# Side-chain replacements in a minibinder for 3-methylcrotonyl-CoA carboxylase

The target was the alpha subunit of *Desulfoluna* 3-methylcrotonyl-CoA carboxylase, or possibly one domain of it.

Target sequence: MDYRCKTGDTETTLTCTTHKDGFSTEMDGTPYSVSAVPVDETKLHLCINGRGLLAHVEAIEGGKRVTIGGISMDVLDADRLAHTPSAPDELPGDVTPPMPSVVVAVLVAPGDHVDKGTPLVTLSAMKMETTLAAPFDAMVSAINTNPGDQVMPGEILVSIEPKGQEEEKTGTGG

Starting binder sequence: SSISSREAAFIALFKYLPGGVMTDEQLEKFFKSLIEEEDDEEAEEAEKEFDEAVKNGEGNEYLLKFLAKDN

Co-folded model of the target and the binder:
């Protein structure tokens, strides 16, 4: 998967192979294995090839503002800046937390079919339990979190695909 | 709807190191945060190598090589 980003006046393309625990990429012929654990609302413990560091990440218009070692850089999504902003990589049905929360339970699995209003994930924040439900009839395509995880707004916990186009017409070998 | 936090953090890190944006003090501070989770013996060895690299004006290059190593 390719991300086209702007940092200052420079465009960078990041080619990622996504995994359950993070992603793999190659920069200037050198492989990197990257994973991350949220520390709080804006802090992320990043692990690169087995080495950890702290980063602050804030959502900004068109991308993220990253601060490492007291130095900030804006990482902008070049495709969203150059293309229509209404065509994100994420589907409108992606399930995200409304505030920094701890995941209490994940109620579905990849491949599950759910109806609108079906509970997907239970969160706990500030002594309140909140249930995130499917906004429409859907199939669960991915689970990106586990019970006990701390999660932040902007992180996708459950990816879902609208149920209305089935793969009936994948015609090869059909 | 935008690049996720972990990809953005990696890109920012990769652009900072080659660009030579950090002062020697910032590089040292950043490097120490990288080795805090290592064993004390490994951290001491890495710090010696980092100090030599900084003396030679190669602190940024050392950090990139350090991150590239499989640990």
């Amino acid at each position: 998967m390719d991300y086209r980003c702007k940092t200052g006046d420079t465009e960078t393309t990041l080619t990622c192979t996504t995994h359950k625990d993070g992603f793999s990429t190659e920069m200037d012929g050198t492989p990197y294995s990257v994973s991350a654990v949220p520390v709080d609302e804006t802090k992320l413990h990043l692990c690169i090839n087995g080495r950890g560091l702290l980063a602050h990440v804030e959502a900004i218009e068109g991308g993220k503002r990253v601060t490492i070692g007291g130095i900030s850089m804006d990482v902008l999504d070049a495709d969203r800046l150059a293309h229509t902003p209404s065509a994100p990589d994420e589907l409108p049905g992606d399930v995200t937390p409304p505030m920094p929360s701890v995941v209490v339970a994940v109620l579905v699995a990849p491949g599950d079919h759910v109806d609108k209003g079906t509970p997907l994930v239970t969160l706990s924040a500030m002594k309140m339990e909140t249930t995130l439900a499917a906004p429409f009839d859907a199939m669960v395509s991915a689970i990106n979190t586990n019970p006990g995880d701390q999660v932040m707004p902007g992180e996708i916990l459950v990816s879902i695909e609208p149920k209305g186009q089935e793969e009936e017409k994948t015609g090869t070998g059909g | 709807s935008s690049i996720s936090s972990r990809e953005a953090a990696f890109i920012a890190l990769f652009k900072y190191l080659p660009g030579g944006v950090m002062t020697d003090e910032q590089l040292e501070k950043f490097f120490k945060s990288l080795i805090e989770e290592e064993d004390d013996e490994e951290a001491e060895e890495a710090e010696k190598e980092f100090d030599e690299a900084v003396k030679n004006g190669e602190g940024n290059e050392y950090l990139l090589k350090f991150l590239a190593k499989d640990n």

All structures and outcomes described here were computed, and none was tested experimentally.

## Round 1: F10M, L13S, Q26S

With F10M, L13S and Q26S, the binder's predicted hold on the target was looser. In the first helix, Phe10 had filled a broad, largely hydrophobic target patch including Phe23, Met27, Tyr32 and Ile48, while Leu13 met target Ile68. Gln26, in the second helix, had rested on target Ile71. The variant could not be placed reliably, perhaps because all three side chains had shrunk.

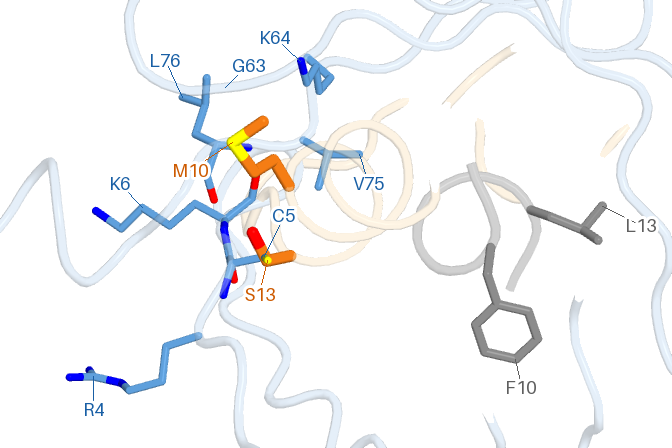
F10M and L13S, overlaid on the parent's pose, with old side chains gray, new ones orange and target residues, including Cys5, Lys64 and Val75, blue. In every panel, a dashed line is a polar contact in that particular model; the text counts only contacts that most of the models share.

## Round 2: F10E, L13A, D70E

When F10E, L13A and D70E were introduced, predicted binding declined. No dependable bound structure emerged. Glutamate at position 10 would bring a charge into the hydrophobic patch, and alanine would offer target Ile68 less surface. Loop residue Asp70 had only grazed target Asn49, making it the least likely cause.

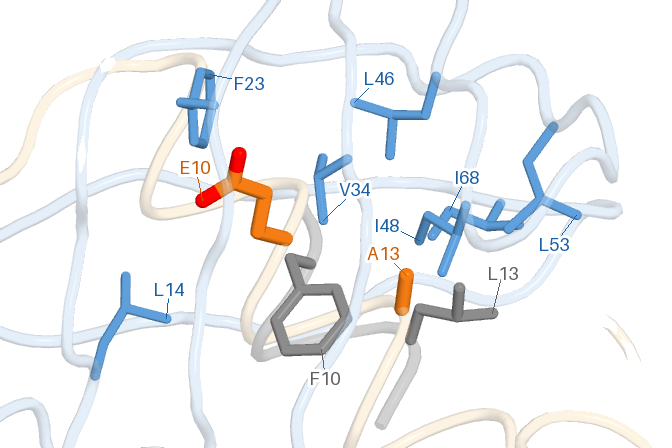
F10E and L13A with target Phe23, Val34, Ile48 and Ile68.

## Round 3: K15N

Carrying K15N, the binder formed a modelled interaction that roughly matched that of the parent sequence. Lys15, in the first helix, had lain against target Thr7 and Met73. Asparagine still met Met73 and hydrogen-bonded to target Thr7 and Thr12, possibly trading nonpolar contact for polar bonds of similar worth. The replacement was not retained.

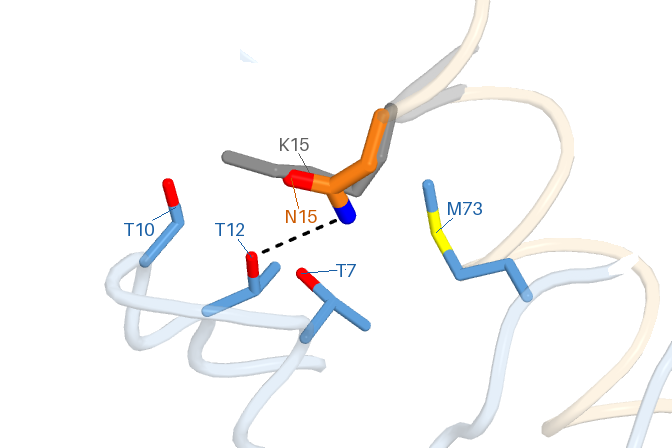
K15N with target Thr7, Thr12 and Met73.

## Round 4: R6K, E7Q, F66Y

R6K, E7Q and F66Y were together judged neutral for predicted binding. Lys6 kept arginine's contact with target Phe23 and exchanged Gly22 for Ala36. Gln7 added target Cys16 to glutamate's partners, Tyr3, Leu14 and Phe23, although binder Ile3 lost Tyr3. In the fourth helix, Tyr66 preserved the packing and backbone hydrogen bond with target Arg51. These conservative replacements were set aside.

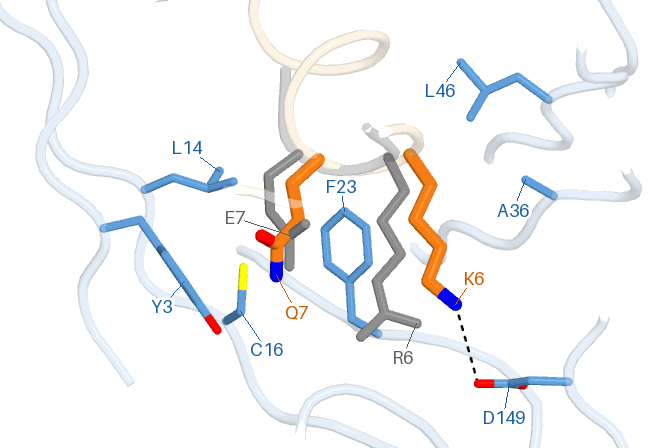
R6K and E7Q with target Tyr3, Cys16, Phe23 and Ala36.

## Round 5: I3F, A8V, A9V, K15R

I3F, A8V, A9V and K15R made the computed hold far looser. The variant's position on the target was uncertain. Ala8 had faced target Lys64 and Val75, and Ala9 target Leu46. Branched valines might have crowded these sites, and they also favor helices less than alanine does. The larger residues at positions 3 and 15 could not be excluded as causes.

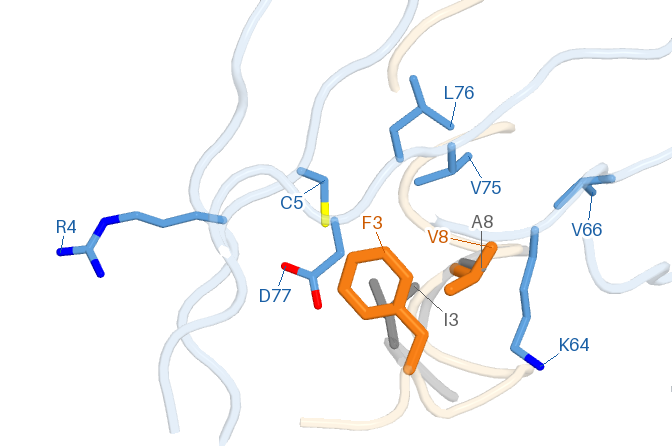
I3F and A8V with target Cys5, Lys64, Val75 and Asp77.

## Round 6: E7Q, K15E, A68M

After E7Q, K15E and A68M were introduced, predicted binding fell. No reliable arrangement was found. Because Gln7 had been tolerated in round 4, suspicion rested on the charge reversal near target Thr7 and Met73, or on the bulkier methionine where binder Ala68 had fitted against target Tyr32.

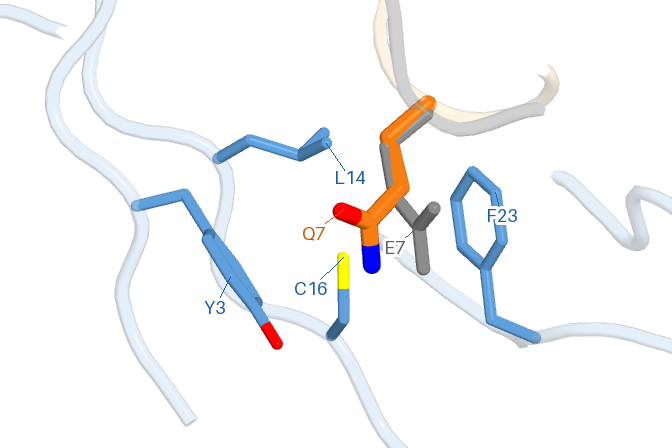
E7Q with target Tyr3, Leu14, Cys16 and Phe23.

## Round 7: E7D, A8L, I11Y, F14Y

Carrying E7D, A8L, I11Y and F14Y, the binder was expected to interact more weakly than the parent sequence. All four lay on the first helix, where Ile11 had met target Cys5, Leu14 and Val75, and Phe14 had covered target Met27 and Tyr32. Crowding at position 8 or a poorly placed polar group was plausible, but the complex was too uncertain to tell.

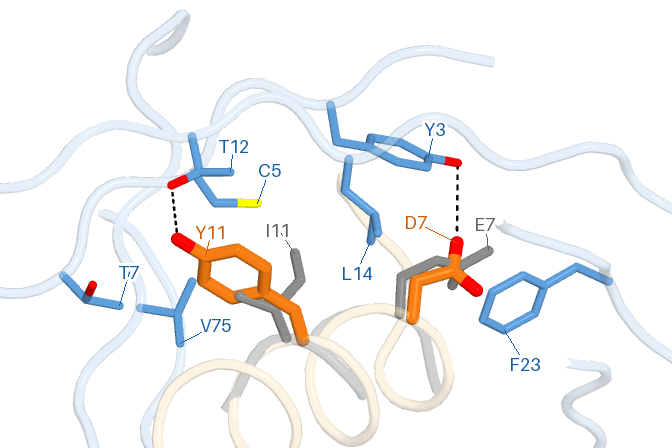
I11Y and E7D with target Tyr3, Cys5, Leu14 and Val75.

## Round 8: Y16L

Y16L proved favorable for predicted binding. Tyr16, late in the first helix, had lain along target Ile71, Ser72 and Met73 and hydrogen-bonded to their backbone. Leucine gave up those bonds but packed against target Ile68, Ile71 and Met73. A compact aliphatic side chain apparently suited this nonpolar cluster better. The variant became the parent sequence.

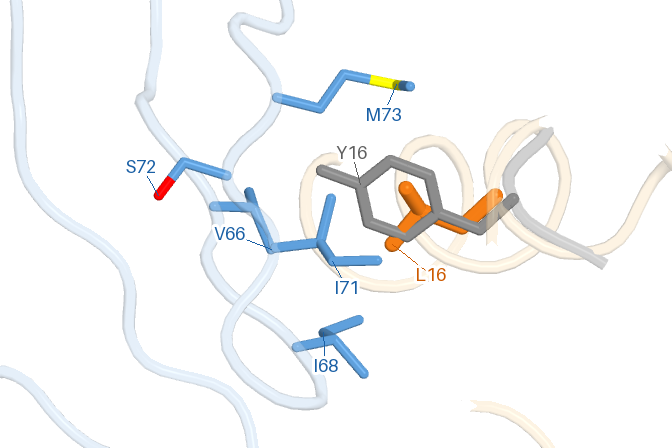
Y16L with target Ile68, Ile71, Ser72 and Met73.

## Round 9: S2N, I3F, E7M

With S2N, I3F and E7M, the modelled hold was neither appreciably tighter nor looser. In the N-terminal loop, Asn2 remained peripheral. Phe3 extended its packing to target Lys64, Val75, Leu76 and Asp77 but lost isoleucine's backbone hydrogen bond to Asp77. Met7 added target Cys16. Broader contact brought no clear gain, and the parent sequence stood.

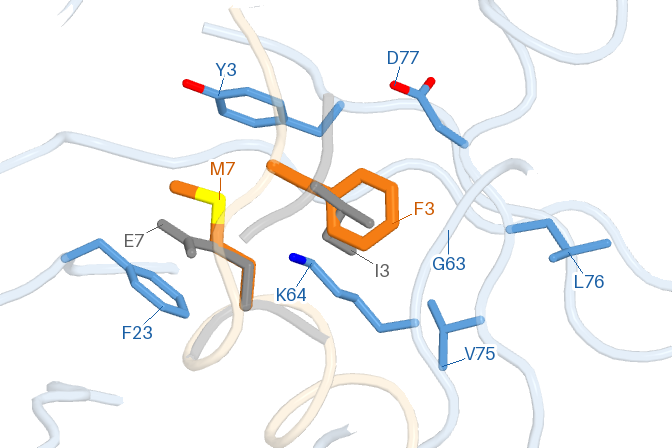
I3F and E7M with target Tyr3, Phe23, Val75 and Asp77.

## Round 10: M22F

When M22F was introduced, predicted binding held steady. In the loop after the first helix, phenylalanine rested on target Ile71, as methionine had. Nearby, binder Val21 gained Ile71 while Gln26 lost it, and Leu34 left target Leu53. The packing seemed merely redistributed, and the replacement was not kept.

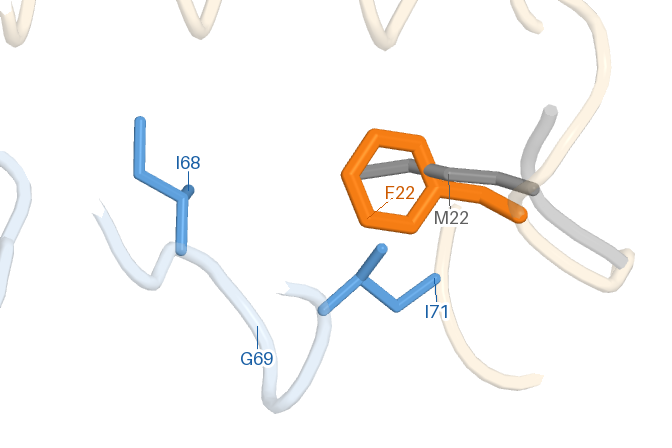
M22F with target Ile68, Gly69 and Ile71.

## Round 11: I3F, E7M, P18K, M22F

Carrying I3F, E7M, P18K and M22F, the binder formed a stronger predicted interaction than the parent sequence. Pro18, at the end of the first helix, had no stable partner, whereas Lys18 formed a salt bridge with target Asp28. Phe3 and Met7 spread much as in round 9, and Phe22 reached target Ile68 as well as Ile71. Only P18K was previously untried, which made it an attractive explanation, but the replacements might have acted jointly. All four were carried forward.

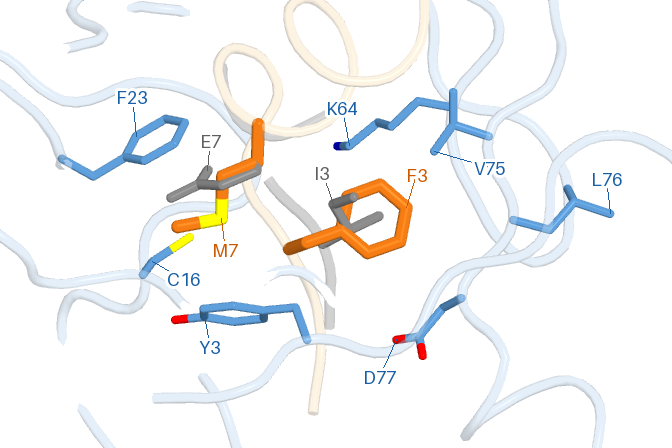
I3F and E7M with target Tyr3, Cys16, Phe23 and Val75.

## Round 12: I11Y

I11Y was judged neutral for computed binding. Tyrosine kept isoleucine's partners, added target Thr7, Thr12 and Met27, and hydrogen-bonded to Thr12. Binder Lys15 lost its own bond to Thr12, however, and Phe10 lost target Leu14, so gains and losses may have cancelled. The ring's accommodation here suggested that it had not alone caused the decline in round 7. Ile11 was retained.

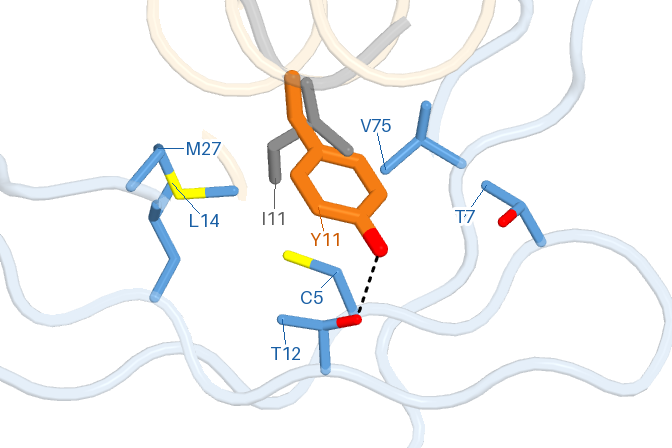
I11Y with target Thr7, Thr12, Leu14 and Met27.

## Round 13: S1N, F10L, A12I

S1N, F10L and A12I left the predicted hold far looser. Leu10 kept target Thr25 and Val34 and touched Phe23, but lost Leu14, Met27, Tyr32 and Ile48. Ile12 added target Val75 to alanine's partners, Val66 and Met73, while the terminal Asn1 made no lasting contact. An underfilled patch at position 10 was the likeliest explanation, consistent with rounds 1 and 2, though crowding at position 12 remained possible.

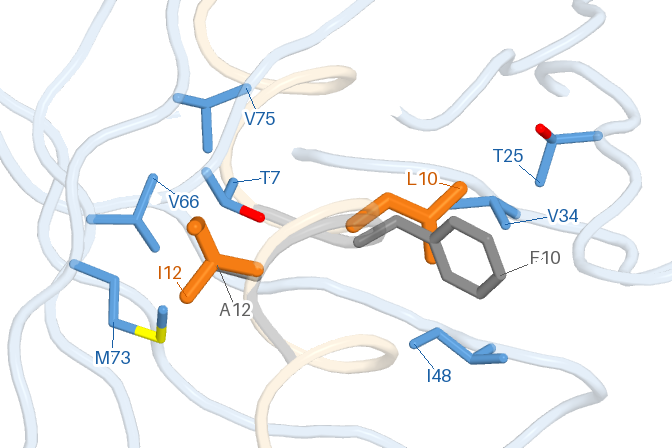
F10L and A12I with target Thr25, Val34, Ile48, Val66 and Met73.

## Round 14: S2N, F30I, S33Q

When S2N, F30I and S33Q were introduced, predicted binding improved. Unlike the loosely placed serine, Asn2 hydrogen-bonded to target Arg80 and made a backbone bond with Asp77. In the second helix, Ile30 kept target Ile68 but lost Gly69. Ser33 had only brushed target Gly52, whereas the longer Gln33 lay on Leu53 and hydrogen-bonded to the Leu54 backbone. These peripheral bonds probably helped, although S2N had formed neither of its bonds in round 9. The variant became the parent sequence.

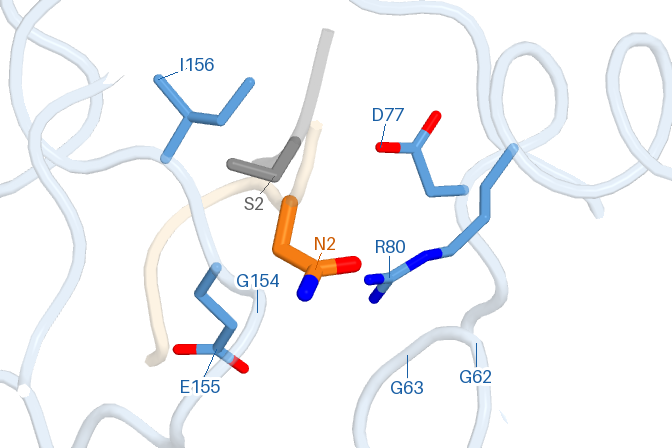
S2N with target Asp77, Arg80 and Ile156.

## Round 15: A12N, I30V, L34F, D70Y

Carrying A12N, I30V, L34F and D70Y, the binder was predicted to interact more weakly than the parent sequence. Asn12 hydrogen-bonded to the target Val66 backbone but lost Met73, and the shorter Val30 scarcely reached target Ile68. Phe34 kept leucine's partners, target Arg51 and Leu53. Tyr70 settled against Arg51, while binder Phe66 and Lys69 lost their backbone bonds to it. Poorer nonpolar packing and those lost bonds could each have contributed, and the variant was discarded.

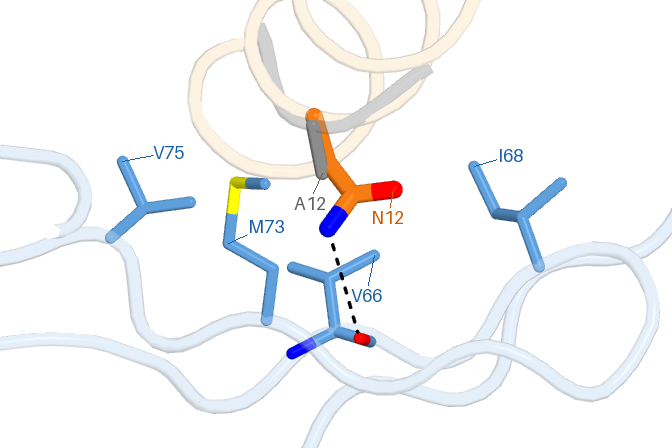
A12N with target Val66, Ile68, Met73 and Val75.

## The final design and the target's preferences

The best design came from round 14 and carried S2N, I3F, E7M, Y16L, P18K, M22F, F30I and S33Q. Its interface was modelled with confidence, and its predicted binding was far better than that of the starting sequence.

Final binder sequence: SNFSSRMAAFIALFKLLKGGVFTDEQLEKIFKQLIEEEDDEEAEEAEKEFDEAVKNGEGNEYLLKFLAKDN

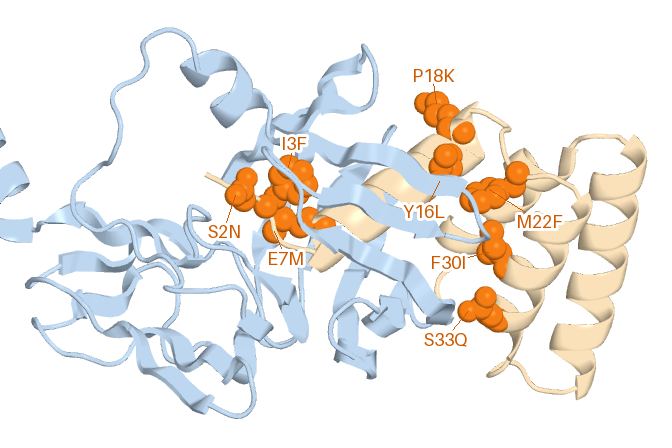
The final complex, with the target pale blue, the binder pale orange and side chains differing from the start as orange spheres.

The predictions favored a hydrophobic first helix laid across the target's strands. The best design kept aromatic Phe10 and Phe14 near target Met27 and Tyr32, isoleucine at position 11, where tyrosine was also tolerated, and small alanines at 8, 9 and 12. Leucine at 16, against target Ile71 and Met73, was the only individually demonstrated gain. Nonpolar residues at 3, 7, 13, 22 and 30 extended the packing.

At the margins, the predictions favored combinations offering polar partners: Asn2 for target Asp77 and Arg80, Lys18 for Asp28, and Gln33 for the Leu54 backbone. They disfavored variants that replaced Phe10, shortened Leu13, enlarged the three alanines or disrupted the C-terminal backbone bonds to target Arg51, although each of those changes occurred alongside others.